# Designing an antibody Fv against a glutamate synthase central-N domain-containing protein

The target was a glutamate synthase central-N domain-containing protein from Rhabditida, possibly a single domain of it: MMLSYLQVLKRTTYKGWRTKVIDIVYPTQHDSKGLVPALDRICSEACAAALDGYQVIVLSDRRVCRQLVAISPLLALGAVHQCLLKQQLRMKVAFSMIIYG

The starting binder was an antibody Fv: VH: DVQLQESGPSLVKPSQTLSLTCSVTGDSISNDAWSWIRKFPGNRLEYMGYVLSERYASYNPSLKSRISITRDTSKNQYYLDLNSVTTEDTATYYCANYRMEYWGQGTLVTVSA VL: DIVLTQSPATLSVTPGNSVSLSCRASQSIDDELHWYQQKSHESPRLLIKYTSELLSGIPSRFSGSGSGTDFTLSINSVETEDFGMYFCQQRDTSPNTFGGGTKLEIK

Predicted starting complex, target first:
């Protein structure tokens, strides 16, 4: 099969730009109790990526399966956006999304 | 120039909580994320986790229910708490910023009865 | 967890000769591999970030290369101050992990 969009983005990204993939999934067994901790994890990873010098954050639900549920991509994006603003890191990163639906 | 210094006990008894402090000078701890790393006898390094803010921290799953990393921006310090220690937790503990460009000198903690 | 396997465990070299240290990841980490040096009684020192980006103040005899799963730290014309432990580290996938280290010692 062809290289994924993510593989192409990482291999051909402008010199000096780095891409971080953050999975927006959490264990199905956590049910409704898993949402807030998963959002906190995703926000923590995004802020850490910005500090580590990544310029592109990809929110991905590619790992969805029977054992892993996805957070709404819009909710995840909104949460990460607000987290980065609060930490004064928002201007350091751009977003892309990979949604398998 | 950012400087980090670990402080805390050098000896802790099994089942107790290991508590360490990292004092940071030369920058505000609110400007970065801050890590704890440990080096076991035999030169194996383990990344323990980091704290970003009062809400956001990330921990190595191998330590998950035993570890807490917190910060106090008014003192410009951050902390490691490791619960229920055993002799296998004997190591040299280092504080460092997230990118690990700045490291403390390390402090040896021995867990022994 | 991503396992980083460093080889050899010990490398003996005569000063002036060149060496290469290997770090292999259990899955692709793209170029997100970092190299540290730790001399006796010192804290680790970051040498190279992102596979090949040499930190300011690190001698140009150090270089890094690789991608995906196979990475190499090269030291051209080893000097006596280069002896010590070398660790690789990845931050691509949580938790961050280190390799087991390579000891560089005088032959």
């Amino acid at each position: 099969m062809m290289l994924s969009y993510l593989q192409v983005l990482k291999r051909t990204t402008y010199k000096g730009w780095r891409t971080k993939v953050i999975d927006i999934v959490y264990p199905t067994q956590h049910d409704s109790k898993g949402l807030v901790p998963a959002l906190d994890r995703i926000c923590s990873e995004a802020c850490a990526a910005a500090l580590d010098g990544y310029q592109v954050i990809v929110l991905s639900d590619r790992r969805v399966c029977r054992q892993l549920v996805a957070i709404s991509p819009l909710l995840a994006l909104g949460a990460v956006h607000q987290c980065l603003l609060k930490q004064q890191l928002r201007m350091k990163v751009a977003f892309s999304m990979i949604i398998y639906g | 120039d950012v400087q980090l210094q670990e402080s805390g006990p050098s000896l802790v008894k099994p089942s107790q909580t290991l508590s360490l402090t990292c004092s940071v000078t030369g920058d505000s701890i609110s400007n970065d994320a801050w890590s704890w790393i440990r080096k076991f006898p035999g030169n194996r390094l383990e990344y323990m986790g980091y704290v970003l803010s009062e809400r956001y921290a990330s921990y190595n799953p191998s330590l998950k229910s035993r570890i807490s990393i917190t910060r106090d921006t008014s003192k410009n310090q951050y902390y490691l708490d490791l619960n229920s220690v055993t002799t296998e937790d004997t190591a040299t503990y280092y504080c460092a910023n997230y990118r690990m460009e700045y490291w403390g000198q390390g402090t040896l903690v021995t867990v022994s009865a | 967890d991503i396992v980083l396997t460093q080889s050899p465990a010990t490398l003996s070299v005569t000063p002036g000769n060149s060496v290469s240290l290997s770090c292999r990841a259990s899955q692709s980490i793209d170029d997100e591999l970092h190299w540290y040096q730790q001399k006796s009684h010192e804290s680790p020192r970051l040498l190279i970030k992102y596979t090949s980006e040499l930190l300011s103040g690190i001698p140009s005899r150090f270089s890094g290369s690789g991608s995906g799963t196979d990475f190499t730290l090269s030291i051209n014309s080893v000097e006596t101050e280069d002896f010590g432990m070398y660790f690789c580290q990845q931050r691509d996938t949580s938790p961050n992990t280190f390799g087991g280290g390579t000891k560089l010692e005088i032959k």

The site was mostly helical, comprising Asp40, Cys43, Ser44, Glu45, Cys47, Ala48, Leu51, Asp52, Cys83 and Gln87, along with Lys20 on a strand and Arg18 and Tyr54 in loops. Target residues carry no prefix here, whereas H: and L: mark the binder's heavy and light chains, each numbered sequentially.

At the start, the heavy chain lay along the helix from Asp40 to Asp52, while the light chain set acidic side chains against Lys10 and Arg18 and an arginine against Asp52. Each trial mutated the best design so far, called the template. All structures were modelled, and effects on binding were computed from them rather than measured.

Trial 1. Glutamate in place of L:Asp30, in CDR-L1, left predicted binding unchanged. The aspartate had formed a salt bridge with Lys10, whereas the longer glutamate simply rested against it. That ion pair therefore seemed to contribute little, and the template stayed as it was.

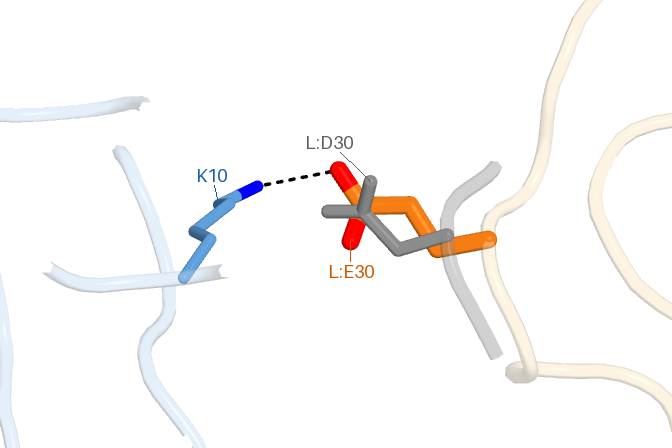
Glutamate in place of L:Asp30 near Lys10, with the old side chain gray, the new one orange and the target's residues blue. Here and below, any dashes link polar atoms that lie close in one sampled model; the text counts only contacts that most of the models share.

Trial 2. With serine in place of H:Ala57, in CDR-H2, predicted affinity held steady. Alanine and serine alike only grazed Ser44, so the added hydroxyl found no evident partner. Alanine was retained.

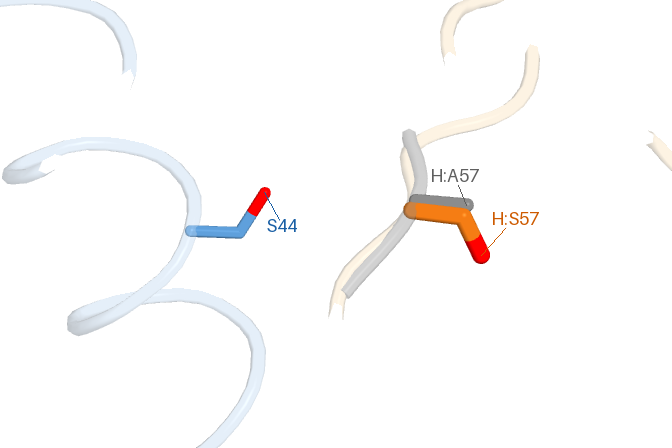
Serine in place of H:Ala57, beside Ser44.

Trial 3. Isoleucine in place of H:Tyr50, in CDR-H2, was predicted to weaken binding greatly. The tyrosine had hydrogen-bonded to the side chain and backbone of Ser44 and lain against Ala48. The mutant could not be placed reliably on the target and was discarded. A short, branched side chain probably could not span the gap to the helix.

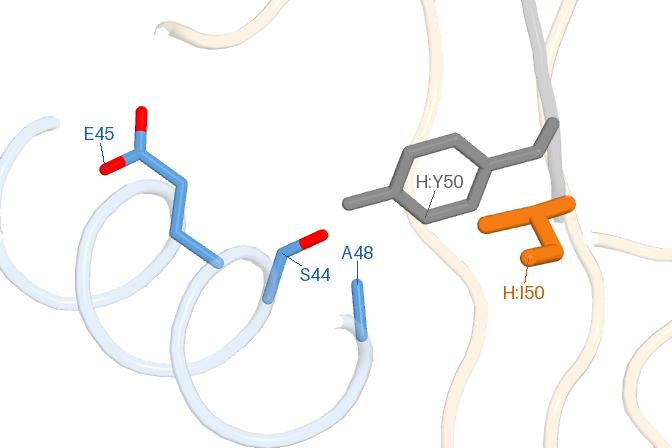
Isoleucine in place of H:Tyr50, with Ser44, Glu45 and Ala48.

Trial 4. Histidine in place of H:Tyr56, in CDR-H2, made no appreciable difference to predicted binding. Tyrosine had covered Asp40, Cys43, Ser44 and Cys83, while histidine met Cys47 and hydrogen-bonded to Gln87. Elsewhere, H:Tyr50 lost its hydrogen bonds to Ser44 and H:Leu52 left Cys47, but H:Ala33 and H:Tyr98 reached Leu51 and L:Asp92 formed a salt bridge with Lys20. Gains and losses apparently cancelled, and tyrosine stayed.

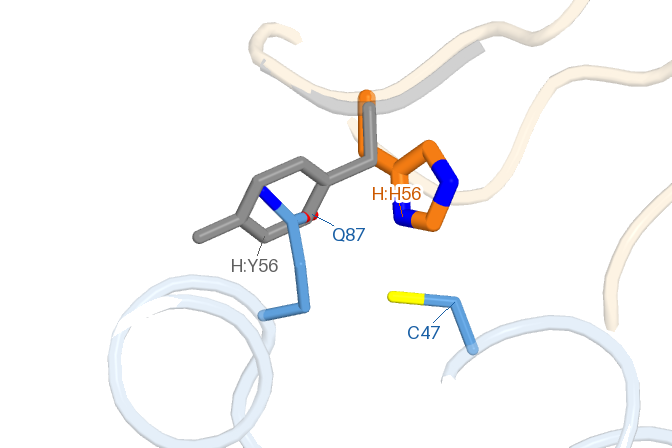
Histidine in place of H:Tyr56, with Cys47 and Gln87, the old binder overlaid on the new pose.

Trial 5. Predicted affinity fell with methionine in place of H:Tyr56, and the mutation was dropped. Of the patch that tyrosine had covered, methionine touched only Ser44, and the backbone hydrogen bond from L:Arg91 to Lys20 also disappeared. Unlike histidine, the flexible chain brought no compensating contacts, suggesting that a flat ring suited this surface better.

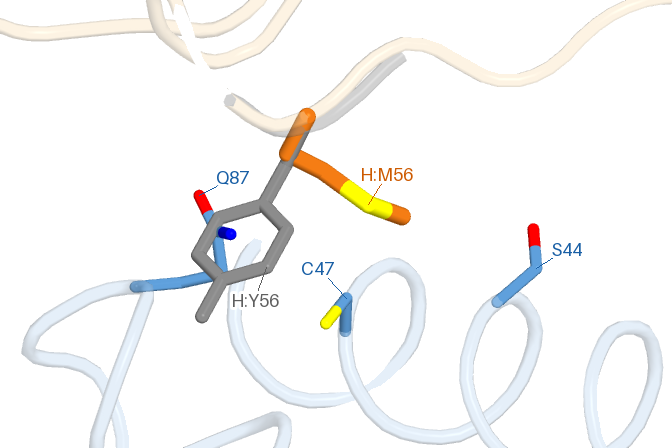
Methionine in place of H:Tyr56, with Ser44, Cys47 and Gln87, the old binder overlaid on the new pose.

Trial 6. Isoleucine in place of H:Ala33, in CDR-H1, was predicted to destabilize the complex severely. Alanine had only brushed Leu51, and the mutant gave no trustworthy binding geometry, so alanine remained. Crowding was a plausible cause, since a faint contact need not mean that there is room to spare.

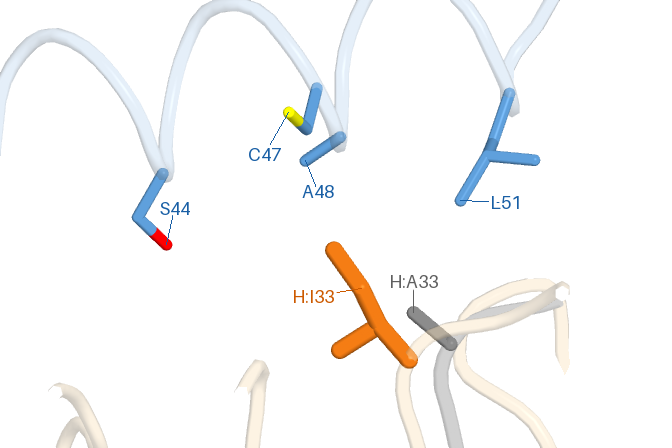
Isoleucine in place of H:Ala33, with Ser44, Cys47, Ala48 and Leu51.

Trial 7. Glutamine in place of L:Tyr50, in CDR-L2, left predicted affinity about level and was not adopted. Glutamine still lay against Arg18 but lacked the tyrosine's hydrogen bonds to the side chain and backbone of Asp52, and L:Glu32 now sat near the like charge of Asp52. Those hydrogen bonds appeared to be worth little overall.

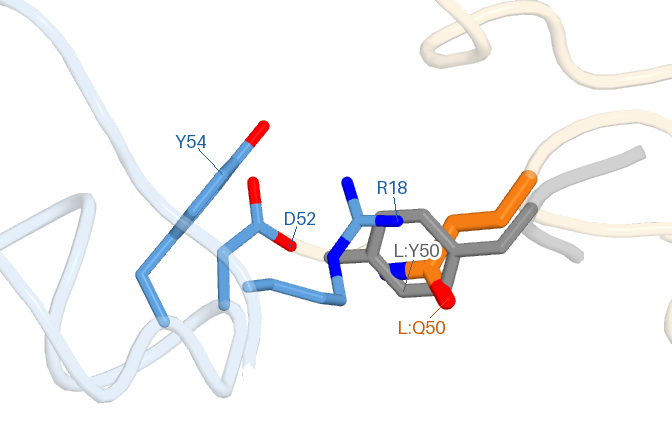
Glutamine in place of L:Tyr50, with Arg18, Asp52 and Tyr54.

Trial 8. The design with tryptophan in place of H:Tyr98, in CDR-H3, was expected to be a much weaker binder. Tyrosine had fitted against Ala48 and Asp52, whereas no dependable pose emerged with tryptophan. The larger indole may not have fitted against the helix, and the template kept its tyrosine.

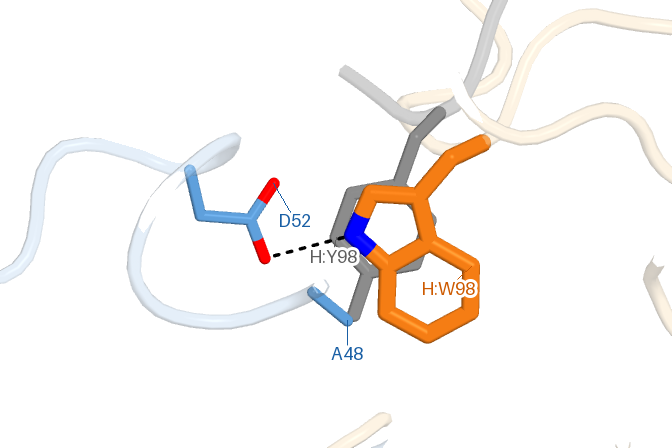
Tryptophan in place of H:Tyr98, with Ala48 and Asp52.

Trial 9. Predicted binding was unchanged with aspartate in place of L:Glu53, in CDR-L2. Either acid formed a salt bridge with Arg18, so the pairing seemed to tolerate a shorter side chain. Glutamate was kept.

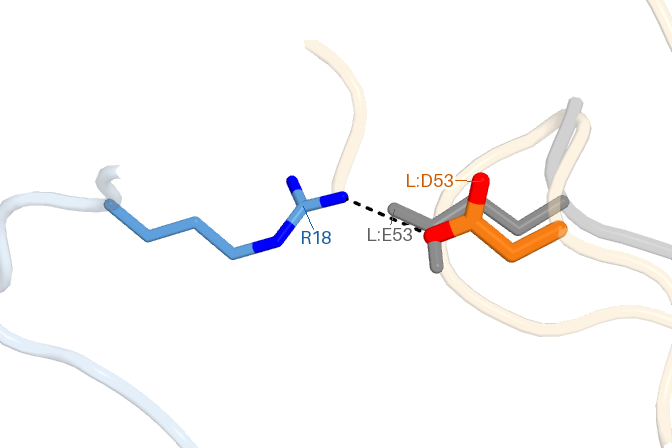
Aspartate in place of L:Glu53, beside Arg18.

Trial 10. Phenylalanine in place of L:Tyr50 was predicted to strengthen binding, and this design became the template. Without the hydroxyl, the hydrogen bonds to Asp52 vanished, and the ring packed against Asp52 and Tyr54 as well as Arg18. Interface hydrogen bonds must repay the cost of stripping water from their partners, and these may not have done so. Glutamine had also lost them, with no benefit, so the gain probably came from the ring's broader packing.

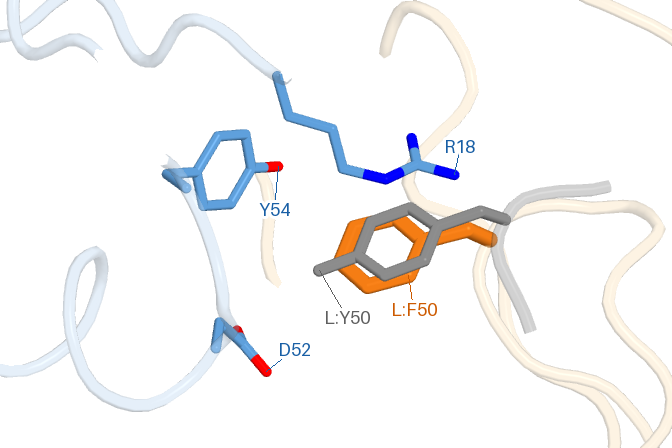
Phenylalanine in place of L:Tyr50, with Arg18, Asp52 and Tyr54.

Trial 11. Threonine in place of H:Tyr50 reduced predicted binding and was set aside. Tyrosine had hydrogen-bonded to Ser44, but threonine made no lasting contact with the target. Although it also carries a hydroxyl, it was presumably too short to reach the helix.

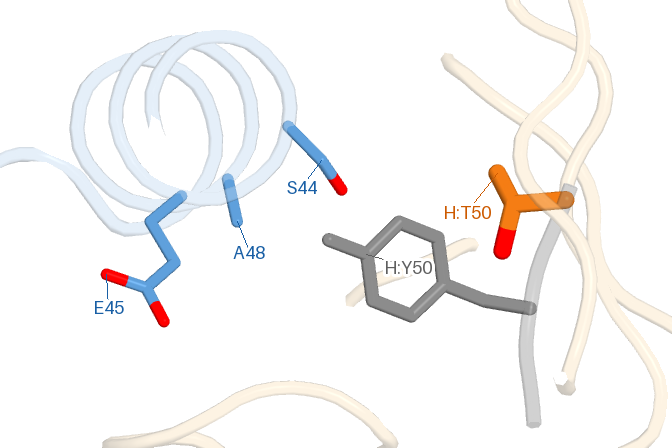
Threonine in place of H:Tyr50, with Ser44, Glu45 and Ala48.

Trial 12. Alanine in place of L:Ser94, in CDR-L3, had no clear effect on predicted affinity. Neither residue engaged the target consistently, which would explain why the hydroxyl was dispensable. The template was unaltered.

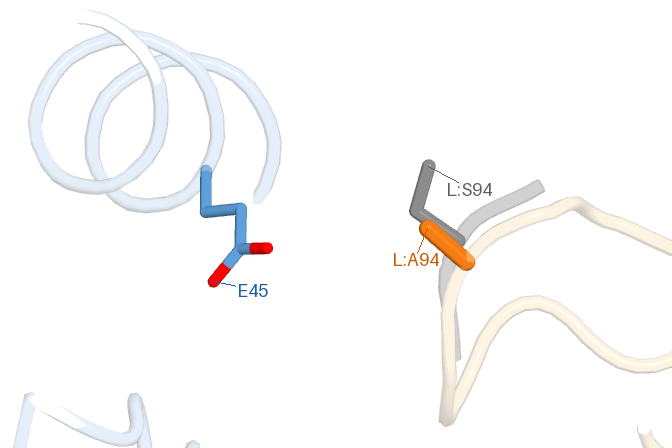
Alanine in place of L:Ser94, shown with Glu45.

Trial 13. With asparagine in place of L:Arg91, in CDR-L3, predicted affinity fell sharply. Arginine had made a salt bridge with Asp52 and a backbone hydrogen bond to Lys20, linking the helix and strand portions of the site. The mutant found no convincing pose and was rejected. Asparagine likely lacked the necessary charge and reach.

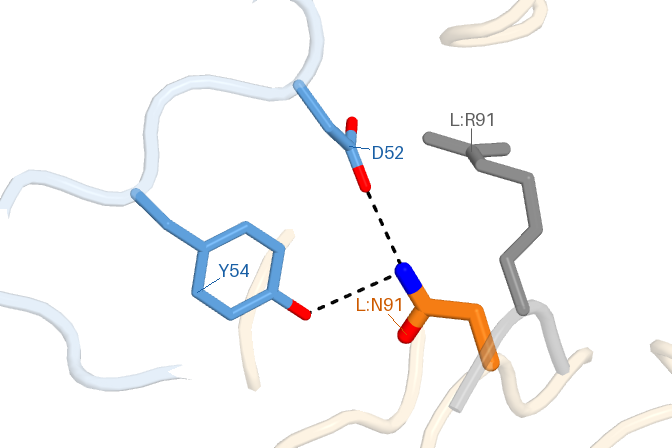
Asparagine in place of L:Arg91, with Asp52 and Tyr54.

Trial 14. Serine in place of H:Arg55, in CDR-H2, left predicted binding much the same. The salt bridge with Asp40 gave way to a hydrogen bond with Gln87, to which H:Ser53 now also bonded, while H:Ala33 and H:Leu52 settled against Leu51. In exchange, H:Tyr56 left Asp40 and Cys43, and H:Tyr50 lost its bond to the Ser44 side chain. The loop again seemed able to trade contacts evenly, and arginine remained.

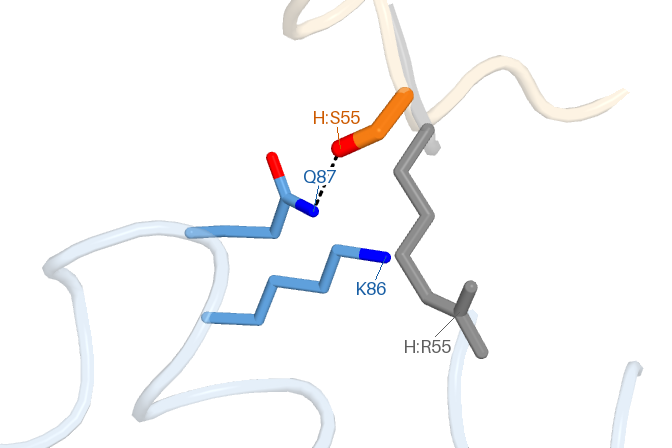
Serine in place of H:Arg55, with Lys86 and Gln87, the old binder overlaid on the new pose.

Trial 15. Threonine in place of L:Arg91 was predicted to weaken binding drastically and was not kept. Where arginine had engaged Asp52 and Lys20, no reliable arrangement could be modelled. Both short, neutral replacements had now fared alike, pointing to a need for the long, positive side chain.

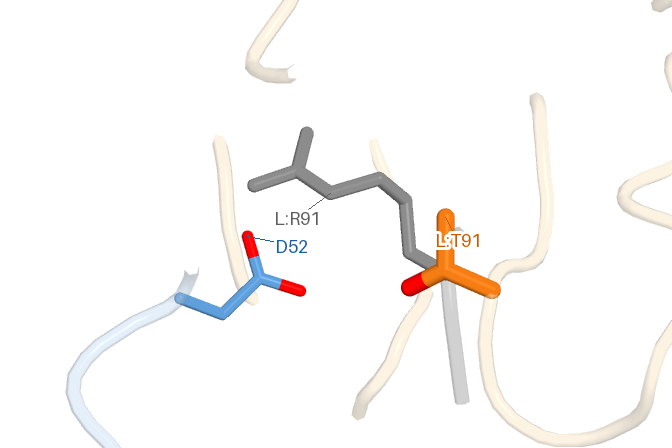
Threonine in place of L:Arg91, shown with Asp52.

Trial 16. Lysine in place of H:Tyr98 was predicted to destabilize the complex, so tyrosine stayed. Lysine preserved the packing against Ala48 and Asp52 and added a salt bridge to Asp52, while H:Leu52 gained contact with Ala48 and Leu51. However, L:Arg91 lost its own salt bridge to Asp52, L:Phe50 no longer touched that residue, and H:Tyr50 lost its bond to the Ser44 backbone. The new charge apparently competed for an acid that was already well paired.

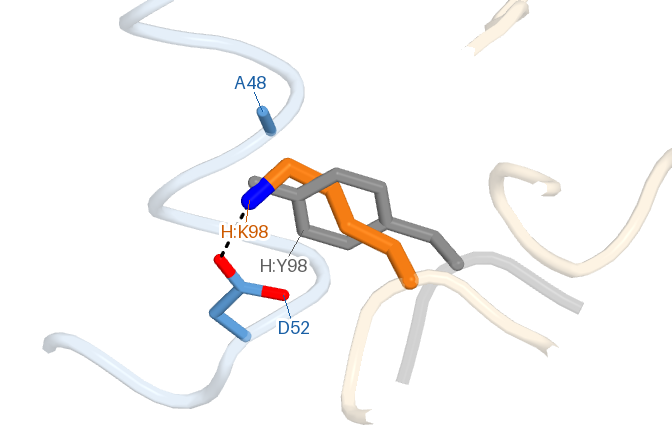
Lysine in place of H:Tyr98, with Ala48 and Asp52.

Trial 17. With serine in place of H:Tyr50, the design was expected to be a weaker binder and was passed over. Serine replaced the hydrogen bonds to Ser44 with no persistent contact, H:Tyr56 slipped off Asp40, and L:Arg91 lost its bond to Lys20. As with isoleucine and threonine, the missing ring was the likeliest cause, because the hydrogen bonds had been lost in trial 4 at no net cost.

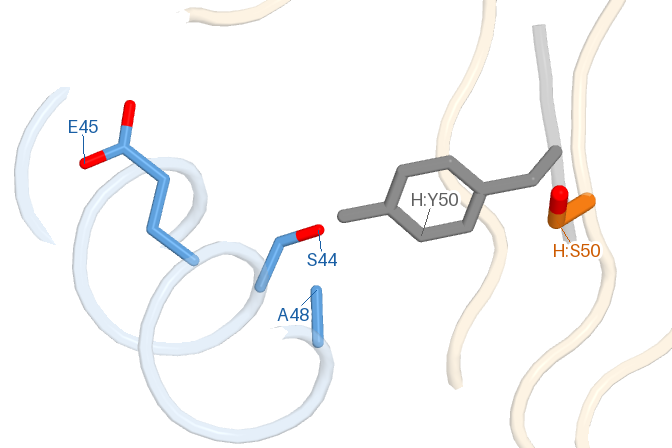
Serine in place of H:Tyr50, with Ser44, Glu45 and Ala48.

Trial 18. Leucine in place of H:Ala57 improved predicted binding and was carried forward. Alanine had barely reached Ser44, whereas leucine hydrogen-bonded to it through the backbone, and H:Tyr50 gave up its bond to the Ser44 side chain. Since serine had changed nothing here, the bulkier residue may have repositioned the loop, though the contacts alone did not explain the gain.

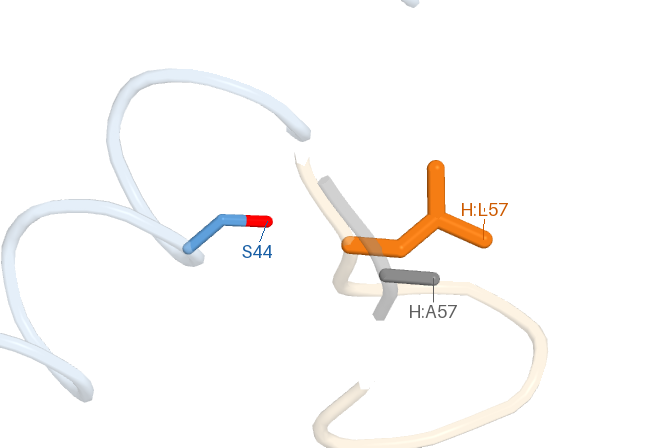
Leucine in place of H:Ala57, beside Ser44.

The best design overall carried phenylalanine in place of L:Tyr50 and leucine in place of H:Ala57: VH: DVQLQESGPSLVKPSQTLSLTCSVTGDSISNDAWSWIRKFPGNRLEYMGYVLSERYLSYNPSLKSRISITRDTSKNQYYLDLNSVTTEDTATYYCANYRMEYWGQGTLVTVSA VL: DIVLTQSPATLSVTPGNSVSLSCRASQSIDDELHWYQQKSHESPRLLIKFTSELLSGIPSRFSGSGSGTDFTLSINSVETEDFGMYFCQQRDTSPNTFGGGTKLEIK

It was expected to be a much stronger binder than the starting antibody, although its interface was modelled with only moderate confidence.

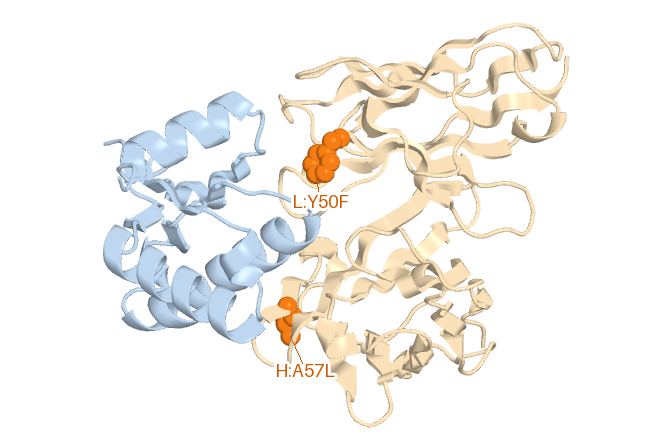
The whole final complex, with the target pale blue, the binder pale orange, and the mutated side chains L:Phe50 and H:Leu57 as orange spheres.

Against this target, the predictions favored an interface built around Asp52 and the helix leading to it. Asp52 was best served by the long, positive L:Arg91, with H:Tyr98 alongside and a nonpolar ring, L:Phe50, that also covered Arg18 and Tyr54. Around Ser44, they favored the large aromatic H:Tyr50, a tyrosine or histidine ring at H:56, and leucine at H:57. Either acid could face Arg18 from L:53, and L:30, L:94 and H:55 tolerated the replacements tried. The predictions argued against short side chains at H:50 or L:91, extra bulk at H:33 or H:98, methionine at H:56, and a rival positive charge beside Asp52.